Student: A tryptophan on one of the target's helices stands out at this site, with two binder leucines resting against it. The target is a HEAT repeat domain-containing protein from Chloroflexota, possibly just one domain of it: MDSYLGILYELSCGEDERAEEALTHLGVWGPELVAPLRERLHHHEAEIRWWAVRALAEINDERVPDLLVKALADPDQGVRWCAGLALRMHPAAQAIPALLPLLSDADALTRRLAGDALVAIGSPAVPALLELMQAGILPARLEAVRALAHIGDERAIPALFTALDDGSALIEYWASEGLEKMGVGMVFYRPGEA

The starting design is a 93-residue minibinder: SRLKNLVRWALKLYRSESDSPFEFGRDFRFDGRTATLRIRLSSDEITVYAVDEDGELTELDEEELEAYIREFADDEEDVEEVLEEIEEIAELL

A model of the two together, with the target as the first chain:
């Protein structure tokens, strides 16, 4: 694999093992591949779009995050999965508006991957997650509380305390885990605000 | 499959960061019925749970998984597709 045309061919040849091997050869070609991979994000075959997102995730280039955000809107669920996981490697605050609606997706894997991408963004995602935790449907509130628990930002503490009495066992679990991680729930219980 | 390739990649990323298992839900839809599974991937073990309407988990062995899916599936091809997906994921371990 000694040219970028060879890498591009292997990514689209239909054999997963060959495509995986091609990813190990991106090194010297990485930034030069961004433009042709961007074009592949418009390909009619979802498999080719999938590998384009997968390859972009291995490239350290300032253009990559915006391309991954666009891929979150791909009509193919698998491509959206790939974009979500890729954004975990390339956290970018500009992805927050595209990730938040995915926490309400009908597909559980989509919700989980969007949540993990928001965790990777960290503190910038906290205000939006707090809003969703209060106003979202149950699956979205669950992913929001899980994300807030992982981020560990102090601004979530009052909402996590309220969530200890939510009625959903999973929300209560993650609220407890988040407070415990921040050293609040294990020392003593404090109802209310800061 | 795109799911198998995604899970392969996720396992590499998550294991490099922690020892926590990678766990996610899967919904299988059959003519108005939905079988909901939760799949847990630890270091060398796959665990599959049925998820009921209240979110409660029941661990399924291989035979119980097949029987559970048959309650929802339209035909044997549907059952085989679900079992193949779980097998493909398990092969990653």
């Amino acid at each position: 694999m000694d040219s970028y045309l060879g890498i591009l061919y292997e990514l689209s040849c239909g054999e997963d093992e060959r495509a995986e091997e091609a990813l190990t050869h991106l090194g010297v070609w990485g930034p030069e591949l961004v433009a042709p991979l961007r074009e592949r994000l418009h390909h009619h075959e979802a498999e080719i779009r999938w590998w384009a997102v997968r390859a972009l995730a291995e490239i350290n280039d300032e253009r990559v995050p915006d391309l991954l955000v666009k891929a979150l809107a791909d009509p193919d669920q698998g491509v959206r999965w790939c974009a979500g996981l890729a954004l975990r490697m390339h956290p970018a605050a500009q992805a927050i508006p595209a990730l938040l609606p995915l926490l309400s997706d009908a597909d559980a894997l989509t919700r989980r991957l969007a949540g993990d991408a928001l965790v990777a963004i960290g503190s910038p995602a906290v205000p939006a997650l707090l809003e969703l935790m209060q106003a979202g449907i149950l699956p979205a509130r669950l992913e929001a509380v899980r994300a807030l628990a992982h981020i560990g930002d102090e601004r979530a503490i009052p909402a996590l305390f309220t969530a200890l009495d939510d009625g959903s066992a999973l929300i209560e679990y993650w609220a407890s885990e988040g407070l415990e991680k921040m050293g609040v729930g294990m020392v003593f219980y404090r109802p209310g605000e800061a | 499959s795109r799911l198998k390739n995604l899970v392969r990649w996720a396992l590499k990323l998550y294991r490099s960061e922690s020892d926590s298992p990678f766990e996610f839900g899967r919904d299988f839809r059959f003519d108005g019925r939905t079988a909901t599974l939760r799949i847990r991937l630890s270091s060398d073990e796959i665990t599959v749970y049925a998820v009921d309407e209240d979110g409660e988990l029941t661990e399924l062995d291989e035979e119980e998984l097949e029987a559970y899916i048959r309650e929802f599936a339209d035909d044997e091809e549907d059952v085989e597709e679900v079992l193949e997906e779980i097998e493909e994921i398990a092969e990653l371990l």

Tutor: That is the target's Trp81. The binder meets the site with its first helix and first strand. All structures and shifts in binding here are computed, and no measurement confirms them.

Student: What does E17D/F22W do to the binder?

Tutor: Predicted binding is unchanged. The shorter Asp17 on the helix keeps the salt bridge to the target's Arg88, while the larger ring at strand position 22 trades the target's Arg112 for Leu109. The starting design stays.

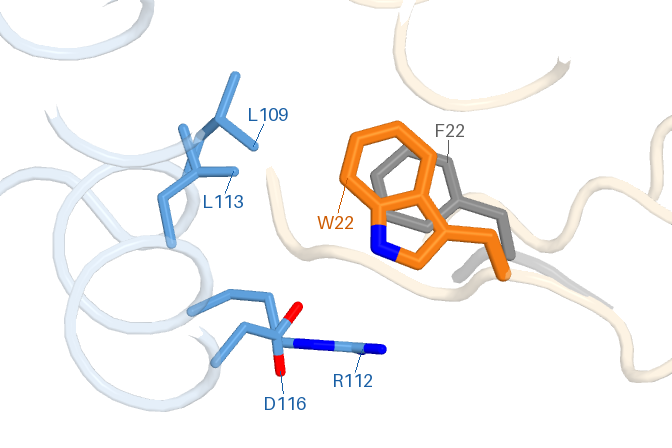
F22W beside Leu109 and Arg112, with old side chains gray, new ones orange and target residues blue. These views use one predicted model apiece and draw its polar contacts as dashes; the text counts only contacts that most of the models share.

Student: And N5R/L13V/F22Y?

Tutor: It ranks about the same. On the helix, Asn5 hydrogen-bonds to the target's Asp16, whereas Arg5 forms salt bridges with Asp16 and Glu47. But Val13 loses the target's Leu85, and Tyr22 only grazes Arg112. Gains and losses may cancel.

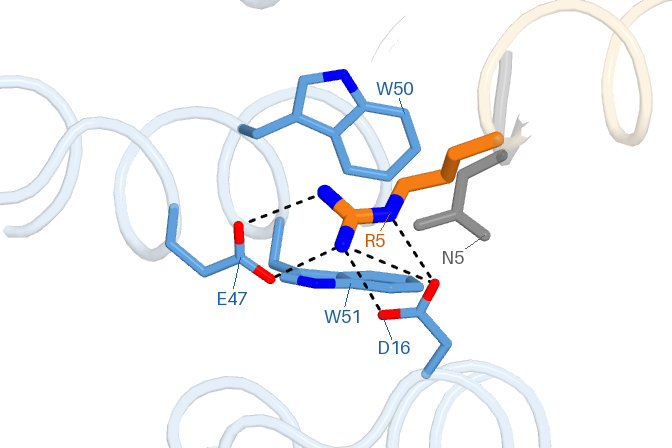
N5R with the target's Asp16, Glu47, Trp50 and Trp51.

Student: What about L3P/L6P?

Tutor: This mutant ranks far worse and cannot be placed reliably on the target. These are the leucines covering Trp81. Proline lacks the backbone hydrogen a helix needs, so the swaps probably distort the helix as well as removing hydrophobic contact.

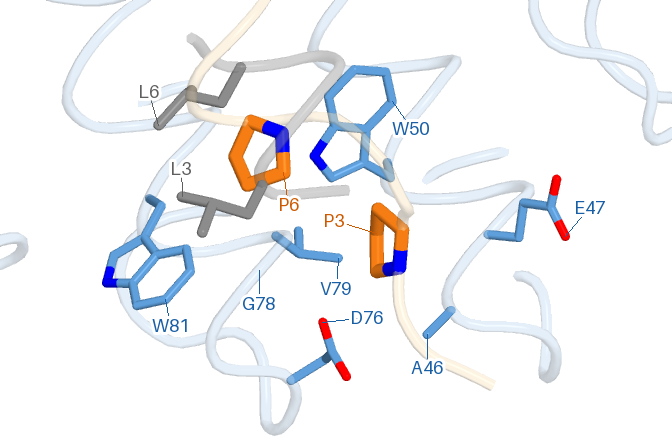
L3P and L6P near the target's Trp50 and Trp81.

Student: How does F24N/R26F/R38K fare?

Tutor: Computed binding goes down sharply, and the binding position is uncertain. On the first strand, Phe24 covers the target's Leu109 and Arg26 pairs with its Asp107. Asparagine is a poor hydrophobic partner and phenylalanine has no charge, so either could matter. Arg38, on the second strand, is marginal to the interface.

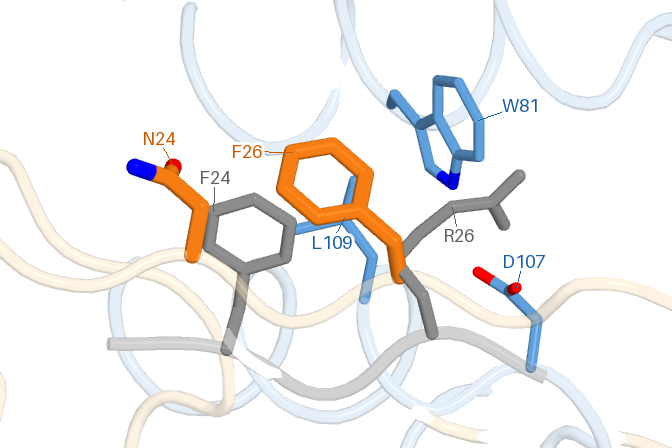
F24N and R26F laid onto the earlier pose, near Trp81, Asp107 and Leu109.

Student: Suppose we take Y14F/F22I/E23H.

Tutor: It is a poorer predicted binder. Tyr14 on the helix lies against the target's Arg88 and hydrogen-bonds to Asp116, but Phe14 holds neither. Ile22 lets go of Arg112, though His23 keeps the backbone hydrogen bond to it. Which loss matters is unclear.

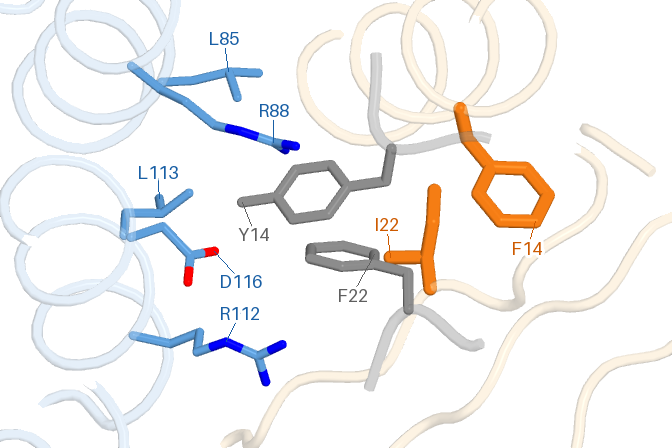
Y14F and F22I near the target's Arg88, Arg112 and Asp116.

Student: What happens with R8N/D27F/R29M?

Tutor: Predicted binding is greatly reduced. All the original residues only skim the target, and Phe27, on the first strand, even gains contact with its Ala108. The contacts don't explain the drop.

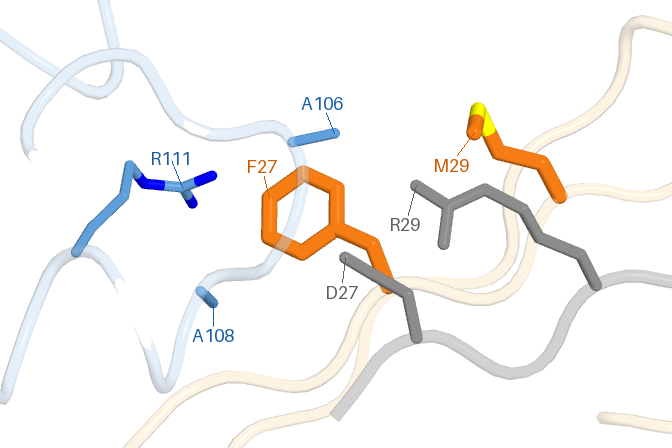
D27F and R29M near the target's Ala106, Ala108 and Arg111.

Student: And N5L/E23Y/R29E?

Tutor: That ranks worse. Leu5 touches the target's Trp50 and Trp51 but cannot hydrogen-bond to Asp16, which may be the cost. Tyr23 retains the backbone bond, and Glu29 makes no lasting contact.

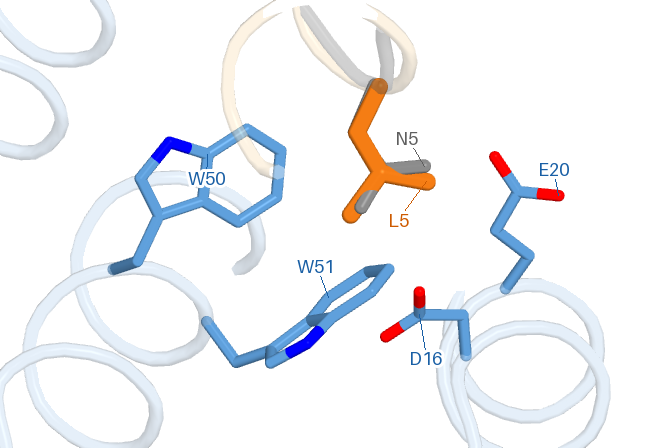
N5L with the target's Asp16, Trp50 and Trp51.

Student: How about Y14H/R38Q?

Tutor: Computed binding goes up, making this the best design so far. Neither new residue touches the target consistently, and Phe22 slips off Arg112. However, the binder's Asp27 now bonds to the target's Ala108 backbone and pairs with Arg111. The strand may be seated better, though neither swap can be credited alone.

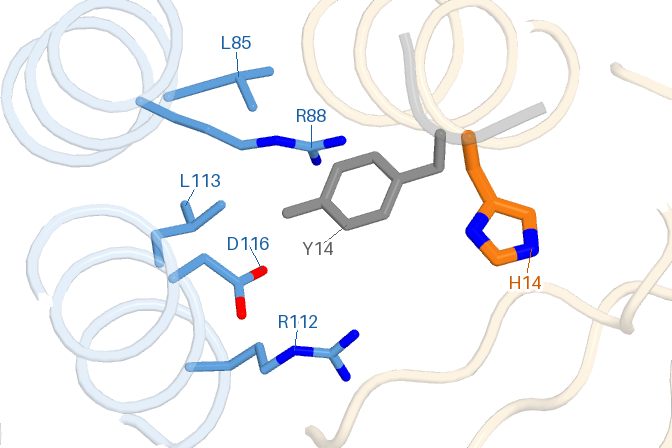
Y14H near the target's Arg88 and Asp116.

Student: On that design, what does W9E/L13M/R26Q do?

Tutor: It ranks far worse, with no dependable placement. The helix's Trp9 fills a largely hydrophobic pocket lined by the target's Arg54, Ala57, Cys82, Leu85, Ala86 and Met89, where a charged glutamate is likely unwelcome. Gln26 also cannot form the salt bridge to Asp107, and Met13's share is unknown.

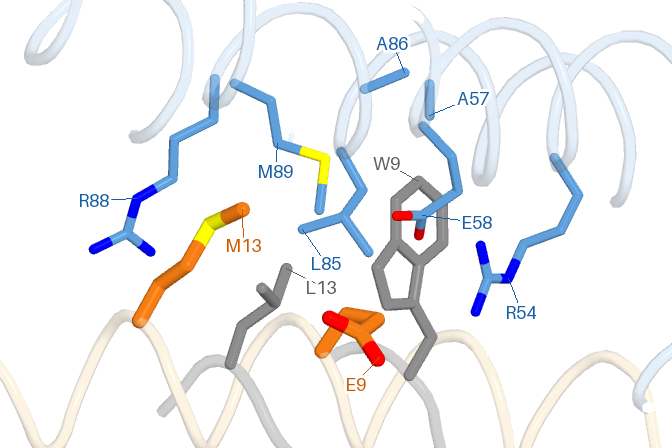
W9E and L13M near the target's Arg54, Leu85 and Met89.

Student: What of W9A/D27E/G55Y?

Tutor: Predicted binding is reduced. Ala9 reaches only Arg54, leaving the pocket mostly empty. Glu27 keeps the aspartate's bonds but comes close to the target's similarly charged Asp107. Tyr55, on the fourth strand, gains the target's Leu138 and Pro139, apparently without making up the difference.

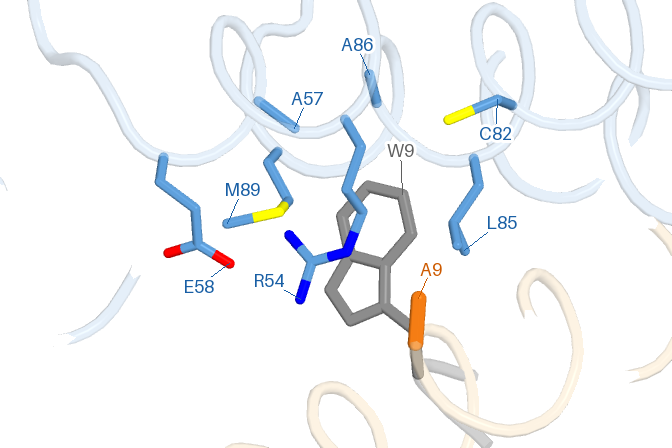
W9A with the target's Arg54, Cys82, Leu85 and Met89.

Student: And W9V/D27I?

Tutor: This is a much poorer predicted binder, and its position is unresolved. Valine is too small to replace the tryptophan ring, and the Ile27 side chain can neither hydrogen-bond to Ala108 nor pair with Arg111. Both may contribute.

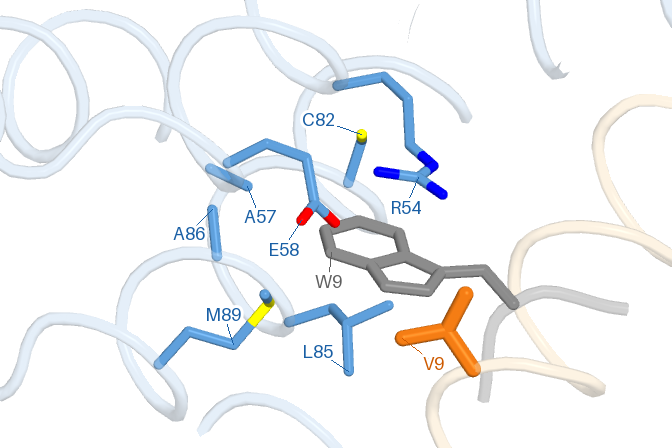
W9V with the target's Ala57, Cys82, Leu85 and Met89.

Student: Where does N5R/R26I/D27S land?

Tutor: About level with the best design so far, which stays. Arg5 again pairs with Asp16 and Glu47. Ile26 loses the Asp107 salt bridge but, like the arginine, lies against Trp81 and Leu109. Ser27 gives up Arg111 yet bonds to the backbone of the target's Ala106 and Ala108, suggesting a small polar residue can serve here.

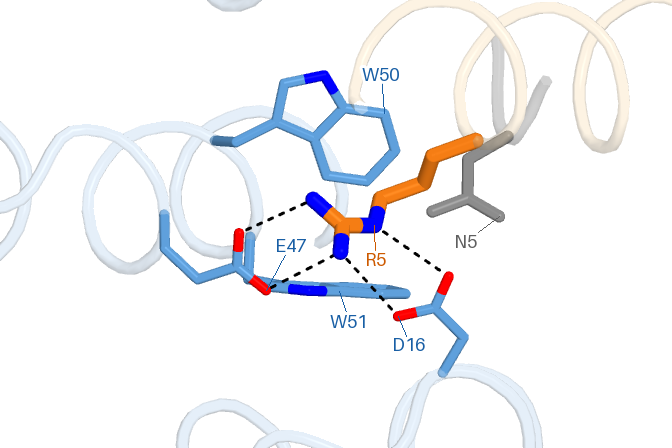
N5R beside the target's Asp16, Glu47, Trp50 and Trp51.

Student: What about L13M/D27K?

Tutor: Computed binding goes down steeply. Met13 keeps the leucine's contacts with Leu85 and Met89 and adds Arg88. Lys27 loses both Ala108 and Arg111, and the binder's Gly25 loses its backbone bond to Leu109. A long, positive side chain near Arg111 is the likelier cause, though it isn't isolated.

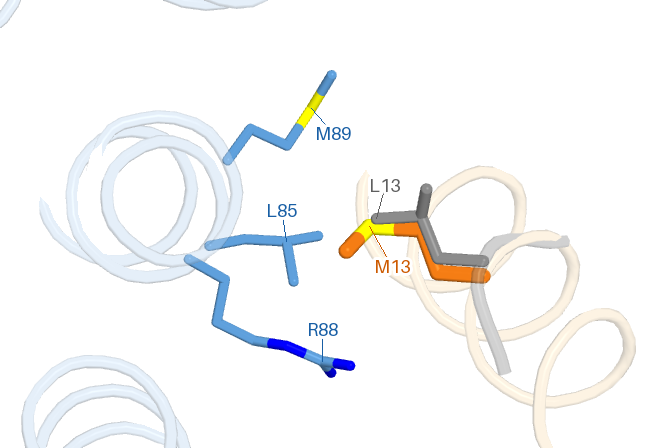
L13M with the target's Leu85, Arg88 and Met89.

Student: How does N5R/D27N/G55M do?

Tutor: It ranks better and becomes the best design so far. Arg5 makes its salt bridges and lies along Trp50 and Trp51. Asn27 keeps the Ala108 hydrogen bond without the Arg111 pairing, and Met55 reaches the target's Leu138 and Leu142, which glycine cannot. Earlier mutants with Arg5 only tied, so the credit may be shared.

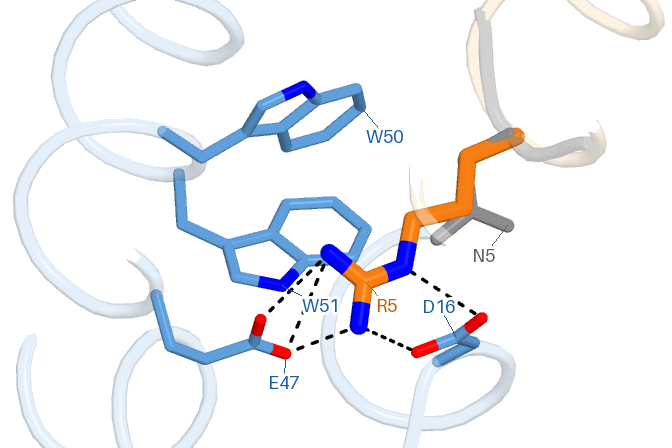
N5R among the target's Asp16, Glu47, Trp50 and Trp51.

Student: From there, what does R2M/R5E/L6Y do?

Tutor: It is predicted to weaken binding greatly. Met2 loses the salt bridge to the target's Asp76, and Glu5 puts a negative charge beside the target's Asp16 and Glu20. Tyr6 reaches more leucines, but its bulk may shift the binder, since the backbone bonds from Glu23 and Gly25 to the target disappear.

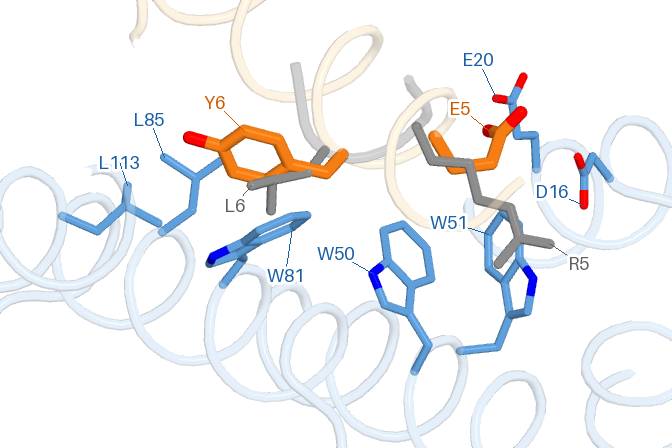
R5E and L6Y near the target's Asp16, Glu20, Trp81 and Leu85.

Student: And L13I/R29D/M55G?

Tutor: Predicted binding is essentially unchanged, so we keep the best design so far. Ile13 still meets Leu85 and Met89, and position 29 stays clear of the target. Gly55 gives up Leu138 and Leu142, suggesting those contacts are dispensable here.

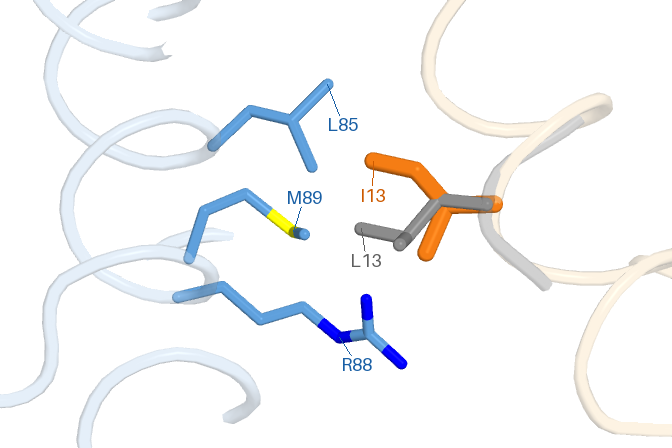
L13I with the target's Leu85, Arg88 and Met89.

Student: What happens with N27Y/E56V?

Tutor: The mutant ranks far worse. Tyr27 leans on Ala108 but loses the hydrogen bond to its backbone. On the fourth strand, Val56 drops only a faint contact with the target's Ala169. Together with the Phe27 and Lys27 mutants, this suggests bulk suits position 27 poorly.

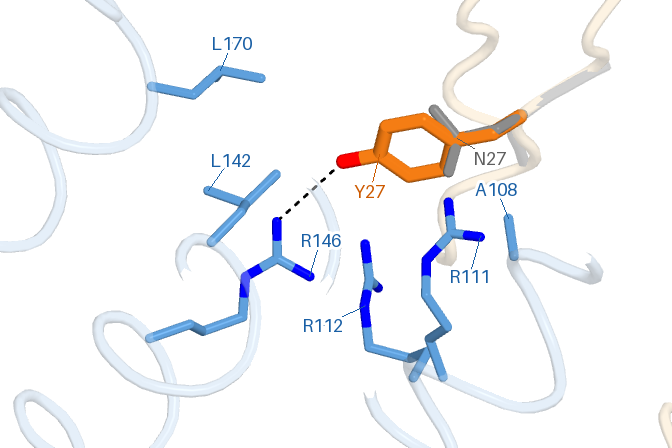
N27Y near Ala108 and Arg111, with the old binder laid onto the new pose.

Student: How about L13V/S20E/F22Y?

Tutor: Predicted binding is improved, and these swaps are kept. Ser20, in a loop, has no regular partner, whereas Glu20 hydrogen-bonds to the target's His150 and pairs with Lys181. Val13 touches Leu85, Arg88 and Met89, Tyr22 settles against Arg112, and the binder's His14 gains a bond to Arg88. An earlier mutant with Val13 and Tyr22 only tied, which points toward Glu20, but the background differs.

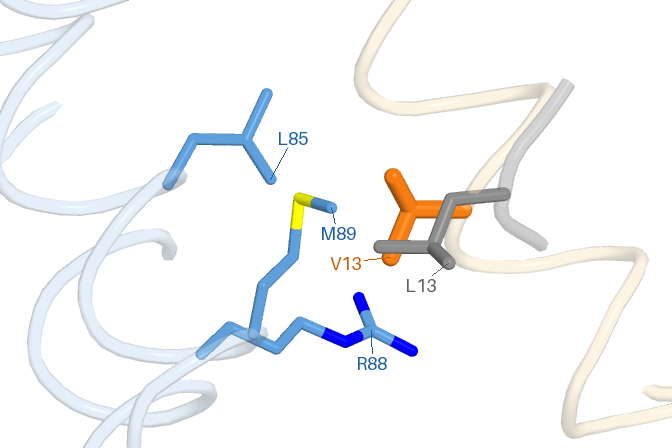
L13V with the target's Leu85, Arg88 and Met89.

Student: Which design is best overall?

Tutor: That one, carrying N5R/L13V/Y14H/S20E/F22Y/D27N/R38Q/G55M. It ranks far better than the start, and its interface is predicted with confidence: SRLKRLVRWALKVHRSESDEPYEFGRNFRFDGRTATLQIRLSSDEITVYAVDEDMELTELDEEELEAYIREFADDEEDVEEVLEEIEEIAELL

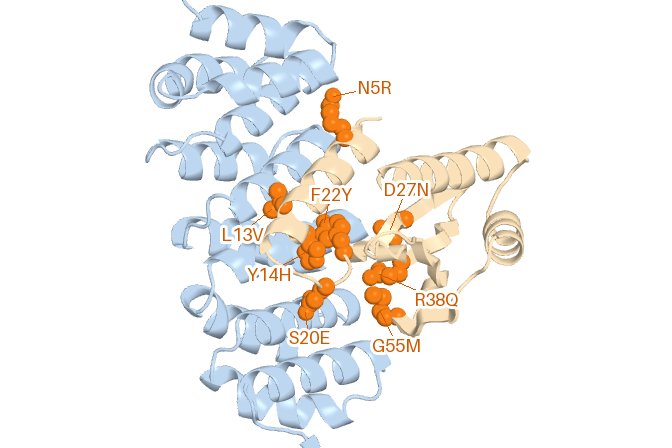
The final complex, with the target pale blue, the binder pale orange and side chains that differ from the start as orange spheres.

Student: So what does this target want from a binder?

Tutor: The predictions favor a helix with a hydrophobic face: Trp9 in the pocket around the target's Leu85 and Met89, Leu3 and Leu6 over Trp81, and valine, leucine or isoleucine at 13. Around it they favor complementary charges, with the binder's Arg2 and Arg5 facing Asp16, Glu47 and Asp76, an acid at 17 facing Arg88, and Glu20 facing Lys181.

On the strand, they favor Phe24 over the target's Leu109, an aromatic ring at 22 beside Arg112, backbone bonds from 23 and 25, and a small polar residue at 27 that can bond to Ala108. Since the swaps come in groups, each preference is an inference, but the predictions argue against helix prolines, a small or charged residue at 9, an acid at 5, and bulky, hydrophobic or positive side chains at 27.